The surface this antibody covers combines a largely hydrophobic patch, formed by strands and the loop between them, with a neighboring stretch of helix and loop rich in charged side chains. It belongs to the KH type-2 domain of small ribosomal subunit protein uS3 from Encephalitozoon cuniculi.

Target: LKEFFEKALVNEGFSTMELRMQETPIKIILKVAKPHEAIGEKKFRLRQFQHLAAQRLEVPDESVEIVVEKVH

Starting antibody Fv: VH: QVQLVQSGAEVKKPGASVKVSCKASGYTFTDRNINWMRQAPGQGLEWMGWIVPDLGVAKYADKFQGRVTFTLDTSISTAYMELSRLRSDDTAVYYCARGAYGDETRSYWGQGTLVTVSS VL: DVVMTQSPLSLPVTLGQPASISCRSSQSVLASDGENYLHWYLQKPGQSPQLLIYKGSNRASGVPDRFSGSGSGTDFTLKISRVEAEDVGVYYCMQGAQLPITFGQGTKLEIK

Backbone model:
Amino acid sequence: LKEFFEKALVNEGFSTMELRMQETPIKIILKVAKPHEAIGEKKFRLRQFQHLAAQRLEVPDESVEIVVEKVH
Amino acid sequence: QVQLVQSGAEVKKPGASVKVSCKASGYTFTDRNINWMRQAPGQGLEWMGWIVPDLGVAKYADKFQGRVTFTLDTSISTAYMELSRLRSDDTAVYYCARGAYGDETRSYWGQGTLVTVSS
Amino acid sequence: DVVMTQSPLSLPVTLGQPASISCRSSQSVLASDGENYLHWYLQKPGQSPQLLIYKGSNRASGVPDRFSGSGSGTDFTLKISRVEAEDVGVYYCMQGAQLPITFGQGTKLEIK
Repeated sequence: LKEFFEKALVNEGFSTMELRMQETPIKIILKVAKPHEAIGEKKFRLRQFQHLAAQRLEVPDESVEIVVEKVH
Repeated sequence: QVQLVQSGAEVKKPGASVKVSCKASGYTFTDRNINWMRQAPGQGLEWMGWIVPDLGVAKYADKFQGRVTFTLDTSISTAYMELSRLRSDDTAVYYCARGAYGDETRSYWGQGTLVTVSS
Repeated sequence: DVVMTQSPLSLPVTLGQPASISCRSSQSVLASDGENYLHWYLQKPGQSPQLLIYKGSNRASGVPDRFSGSGSGTDFTLKISRVEAEDVGVYYCMQGAQLPITFGQGTKLEIK
């Protein structure tokens, strides 16, 4: 999962991924240099990331929340 | 052929811990989550949580958070559930399952492990 | 938590007759992908639960066509068109739409 985001977000300056399994919904925090580009137009990229993560975790999309944070 | 084989029945005293094993075969162990459920005598099913084998991360139901730990030994395709500080109301049959929820056209459950907690 | 309520809890039925079990959820189990994350299991005496119906209406592999599931959102039904002796056991509905995963109380099917 982390390797996927690392490759998918190379141009957005991927730094780290934090996985908070005990939250409901499960939270995945992506720290990137360019959060606007990682989210995409009308949050299209964000929803794609949510879907892929949910499939990997074997839960419905609504059980996963992607949070994109800026890093310096 | 997919199969989950659990360790044998256990008798424990209150305050002890128990560790139940679940050996998987017939598929690539790291491809699917392992869920843990329990069923007290004469009662319904209760979800305890699941573990993601290739990530090594687990989600626990709130009721068990702090008392249960899921672990793995991927070299032998085995998942473990450890429940600590046992109480008499932890007496139940414990099940591991692959594909119990979501997109499975089949689900595979272990045979169950009876854990009896008595003083 | 999503509460799953089954009725009846006890279901005596005459061999060869139809049976129907209701499951109601406290919140919708219809996900944004258009699928209902509502599943039915049978636990035969002395056995582990086995999947009968997944996502509201799909029969699991190897399940006879006398079993059918219907419903959407919060209200679901499992039907057995002609009950056979091998159908005895406890039927559970289960939702996977929200964590924690939750089960109904169970419906014990018995032959009169």

HC and LC mark the binder's heavy and light chains, each numbered sequentially. All structures and outcomes here are computed predictions about the interface, not measurements.

Q: HC Tyr101, in CDR-H3, has no consistent contact with the target. Is phenylalanine in place of Tyr101 an improvement over our reference, the starting design?

A: No, predicted binding is on par. The phenylalanine rests against target Glu58, with no net benefit. The hydroxyl seems dispensable here, but a tie leaves the reference unchanged.

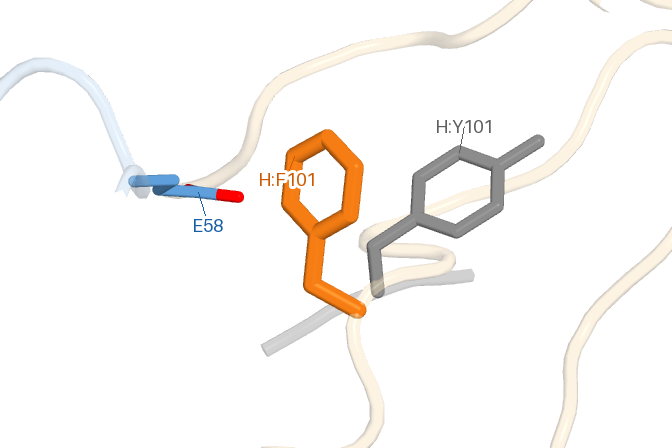
Phenylalanine (orange) in place of HC Tyr101 (gray), with target Glu58 in blue. The close-ups each come from a single predicted structure, whose polar contacts are dashed; a bond that most other predictions lack is treated as absent in the text.

Q: HC Lys59, in CDR-H2, hydrogen-bonds to target Thr24 and the backbone of Met21 and Glu23, and lies against Met21 and Ile26. With asparagine in place of Lys59, is binding tighter or looser?

A: Looser, the prediction says. Asparagine keeps only the bond to the Met21 backbone, probably because it is too short to span this target loop.

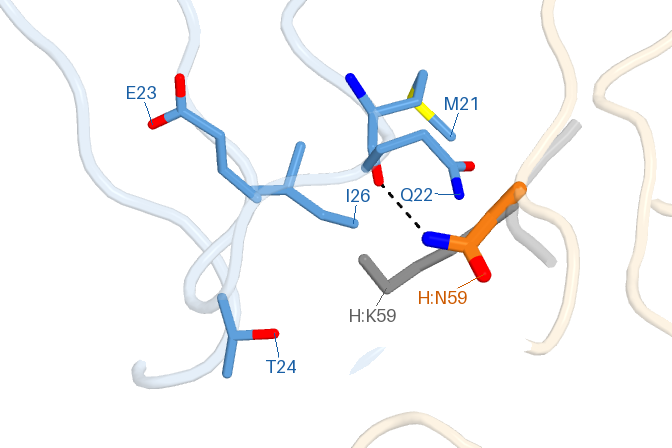
Asparagine in place of HC Lys59, with target Met21 through Thr24 and Ile26.

Q: HC Val57, in CDR-H2, nestles against target Leu19 and Met21. Is isoleucine in place of Val57 a gain-of-affinity mutation?

A: No, it reduces predicted affinity. The complex cannot be modelled reliably, so crowding by the extra carbon is only a guess.

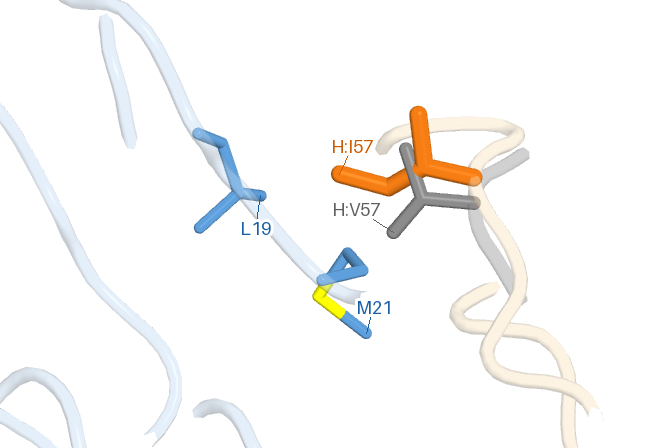
Isoleucine in place of HC Val57, with target Leu19 and Met21.

Q: LC Leu99, in CDR-L3, leans on target Ile26. Does asparagine in place of Leu99 lose or gain affinity?

A: Neither, as computed. Asparagine gives up Ile26 and just grazes target Thr24, which suggests that this hydrophobic contact contributes little.

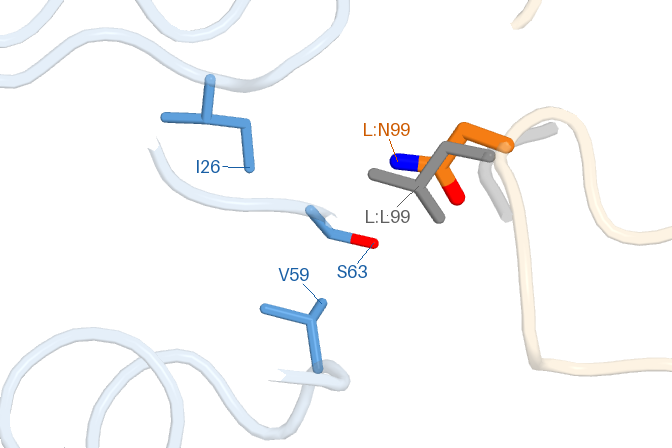
Asparagine in place of LC Leu99, with target Ile26, Val59 and Ser63.

Q: The reference still has HC Lys59 bonded to the target loop from Met21 to Thr24. Does threonine in place of Lys59 hurt binding?

A: Yes, predicted binding suffers. No trustworthy bound structure emerges, but a short, branched side chain plausibly cannot reach lysine's partners.

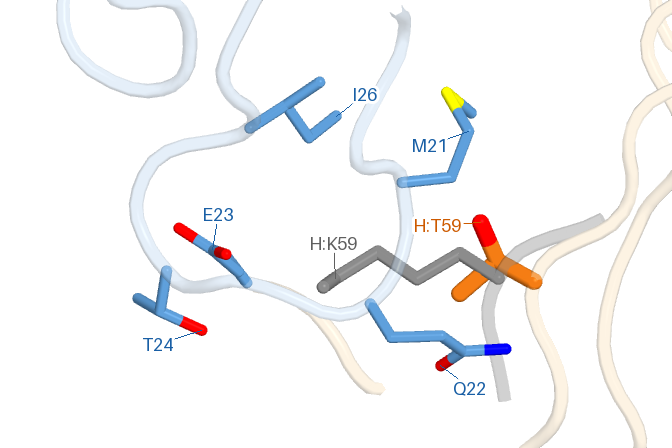
Threonine in place of HC Lys59, with target Met21 through Thr24 and Ile26.

Q: HC Val52, in CDR-H2, only brushes target Arg56 and Leu57. Is tyrosine in place of Val52 an improvement?

A: No, it is predicted to be level with the reference. The ring settles against both residues, but HC Asp54 loses its salt bridge to Arg56, and packing against target Leu1 and Leu19 slips. Gains and losses may cancel.

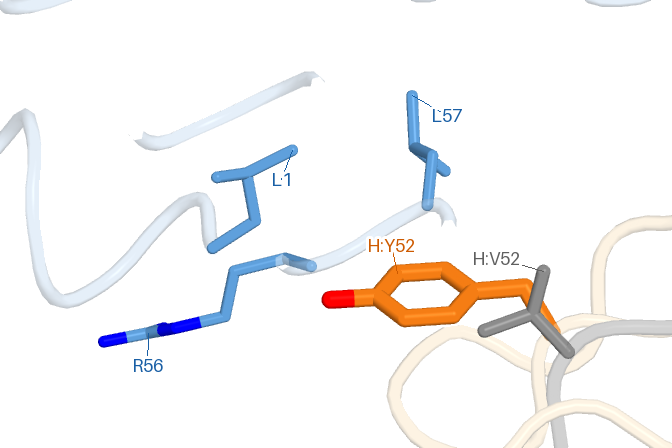
Tyrosine in place of HC Val52, with target Leu1, Arg56 and Leu57.

Q: Besides its hydrogen bonds, HC Lys59 makes close contact with target Met21 and Ile26. Does the variant with leucine in place of Lys59 bind more tightly or more loosely?

A: More loosely, by prediction, and with no dependable structure to inspect. Leucine's side chain cannot hydrogen-bond, and its forked shape may fit poorly where a slender chain lies.

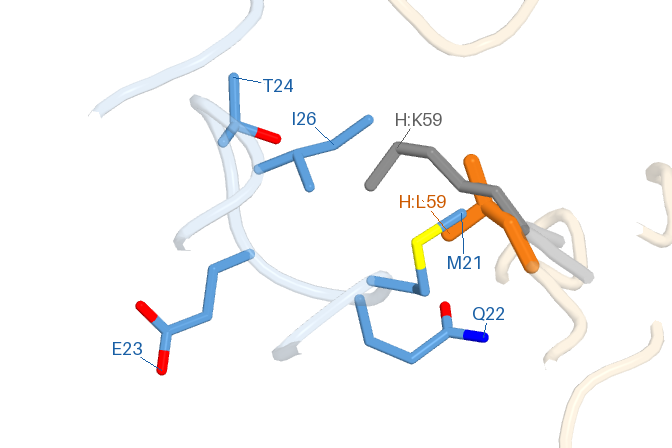
Leucine in place of HC Lys59, with target Met21 through Thr24 and Ile26.

Q: Against that same target loop, does methionine in place of HC Lys59 raise affinity?

A: No, computed affinity is about unchanged. Methionine stays against target Met21 without lysine's hydrogen bonds. A long, flexible chain apparently suffices, even uncharged.

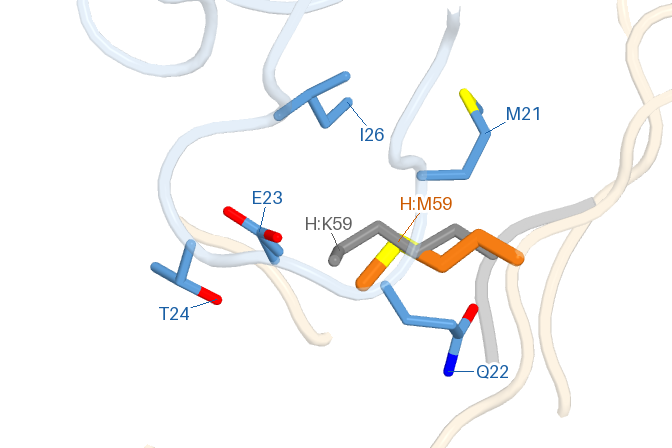
Methionine in place of HC Lys59, with target Met21 through Thr24 and Ile26.

Q: And with histidine in place of HC Lys59, again facing target Met21 through Thr24, is affinity lost or gained?

A: Neither gain nor loss is predicted. Histidine hydrogen-bonds to the backbone of target Met21 and sits against Gln22, so its ring may make up for the contacts it gives away.

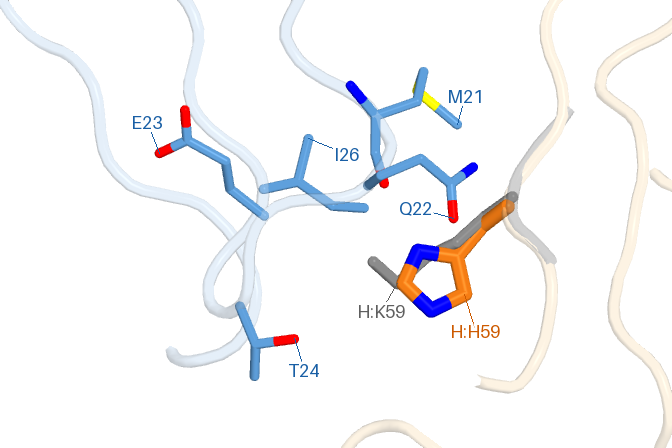
Histidine in place of HC Lys59, with target Met21 through Thr24 and Ile26.

Q: HC Asp54, in CDR-H2, forms a salt bridge with target Arg56. Before anyone orders glutamine in place of Asp54, does it hurt binding?

A: No, the modelled effect is essentially neutral. Glutamine hardly reaches Arg56. The salt bridge may be worth little, as often happens when water competes for the charges.

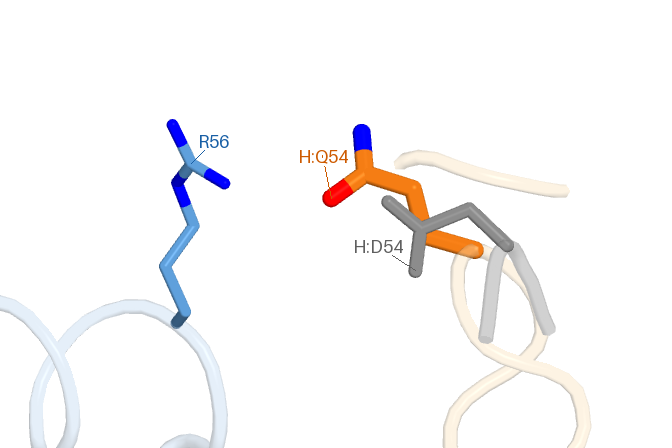
Glutamine in place of HC Asp54, with target Arg56.

Q: LC Ala97, in CDR-L3, skims target Pro60 and Ser63. Does serine in place of Ala97 improve on the reference?

A: No, the two are predicted to be on par. Serine meets the same residues just as lightly, and its hydroxyl seems to find no useful partner.

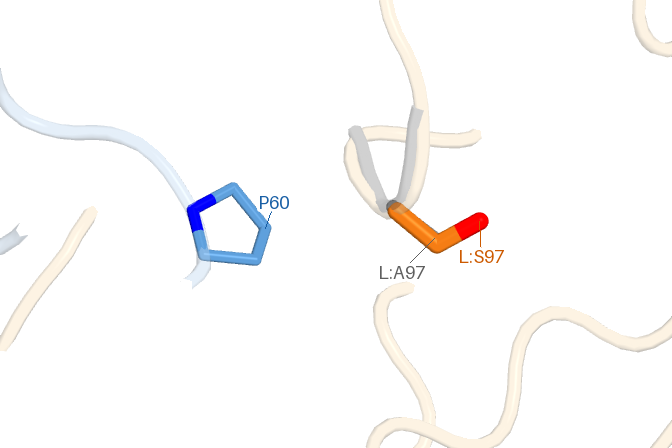
Serine in place of LC Ala97, with target Pro60.

Q: Recall that HC Lys59 bonds to target Thr24 and the backbone of Met21 and Glu23. With arginine in place of Lys59, is binding tighter or looser?

A: Tighter than the reference, by prediction. Arginine keeps those bonds and the packing against Met21, and lies against target Gln22 instead of Ile26. Its long stem and broad, hydrogen-donating tip likely suit the loop's carbonyls. HC Gln65 also gains a bond to Gln22, but does so in neutral and worse variants too. This variant becomes the reference.

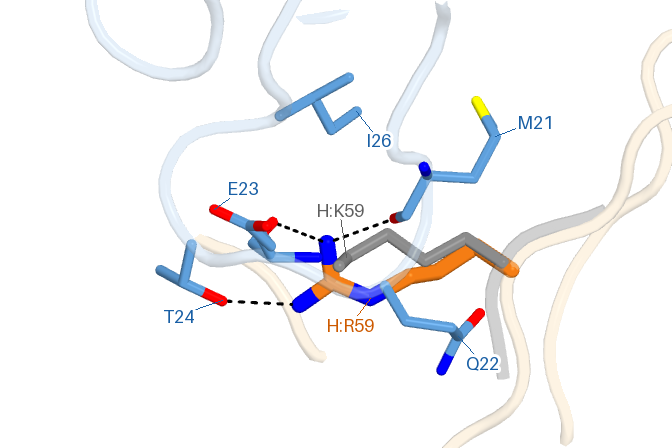
Arginine in place of HC Lys59, with target Met21 through Thr24 and Ile26.

Q: HC Gly99, in CDR-H3, makes only glancing contact with target Glu58. Is leucine in place of Gly99 a gain-of-affinity mutation?

A: Yes, predicted affinity improves. The leucine has no lasting contact with the target, so direct contact does not explain it. HC Tyr101 now meets target Gln55, while HC Trp50 loses touch with target Val59. Perhaps replacing a flexible glycine steadies or reshapes CDR-H3. The mutation joins HC Arg59 in the reference.

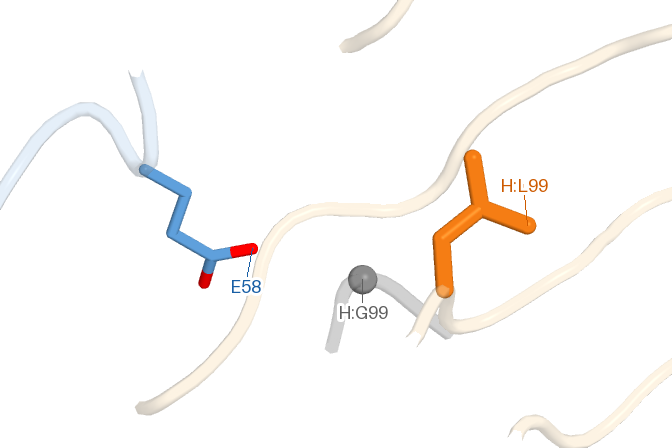
Leucine in place of HC Gly99, with target Glu58.

Q: LC Ala31, in CDR-L1, scarcely reaches target Pro60 and Glu62. Does arginine in place of Ala31 lose or gain affinity?

A: It gains predicted affinity, though only slightly. Arginine lies against both residues, probably thanks to its length. Its charge may also suit Glu62, although no salt bridge appears. The mutation is kept.

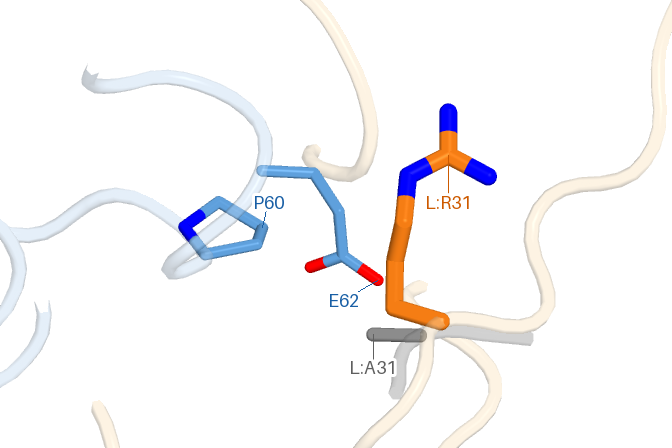
Arginine in place of LC Ala31, with target Pro60 and Glu62.

The best design overall carries arginine in place of HC Lys59, leucine in place of HC Gly99 and arginine in place of LC Ala31. It is predicted to bind far better than the starting design, with moderate confidence in the modelled interface.

Final design: VH: QVQLVQSGAEVKKPGASVKVSCKASGYTFTDRNINWMRQAPGQGLEWMGWIVPDLGVARYADKFQGRVTFTLDTSISTAYMELSRLRSDDTAVYYCARLAYGDETRSYWGQGTLVTVSS VL: DVVMTQSPLSLPVTLGQPASISCRSSQSVLRSDGENYLHWYLQKPGQSPQLLIYKGSNRASGVPDRFSGSGSGTDFTLKISRVEAEDVGVYYCMQGAQLPITFGQGTKLEIK

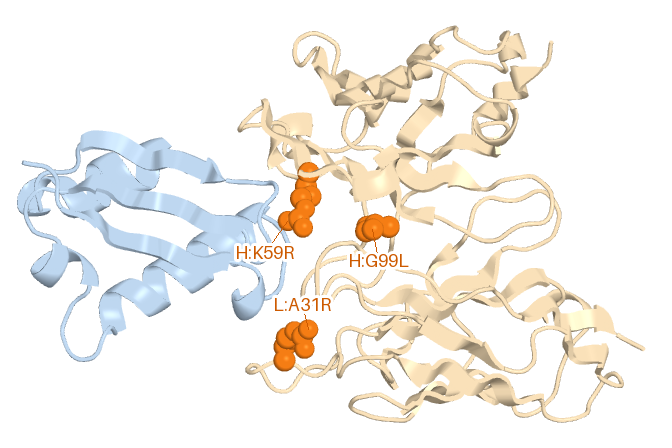
The final complex, with the target pale blue, the binder pale orange and the mutated side chains as orange spheres.

So what does this target want? At its loop from Met21 to Thr24, the predictions favor a long hydrogen-bond donor at HC position 59. Arginine does best, while methionine and histidine only match lysine. They also favor leucine over glycine at HC position 99 and, mildly, arginine at LC position 31, beside target Pro60 and Glu62.

In the modelled interface, HC Trp50 and Val57 cover the hydrophobic patch around target Met21, HC Arg32 and Asn33 hold target Glu58, and LC Ser32 bonds to target Glu62. Of these, only Val57 is tested by mutation. HC positions 52, 54 and 101 and LC positions 97 and 99 each tolerate the one change tried, without benefit. The predictions argue against isoleucine at HC position 57, and against the shorter, branched asparagine, threonine and leucine at HC position 59.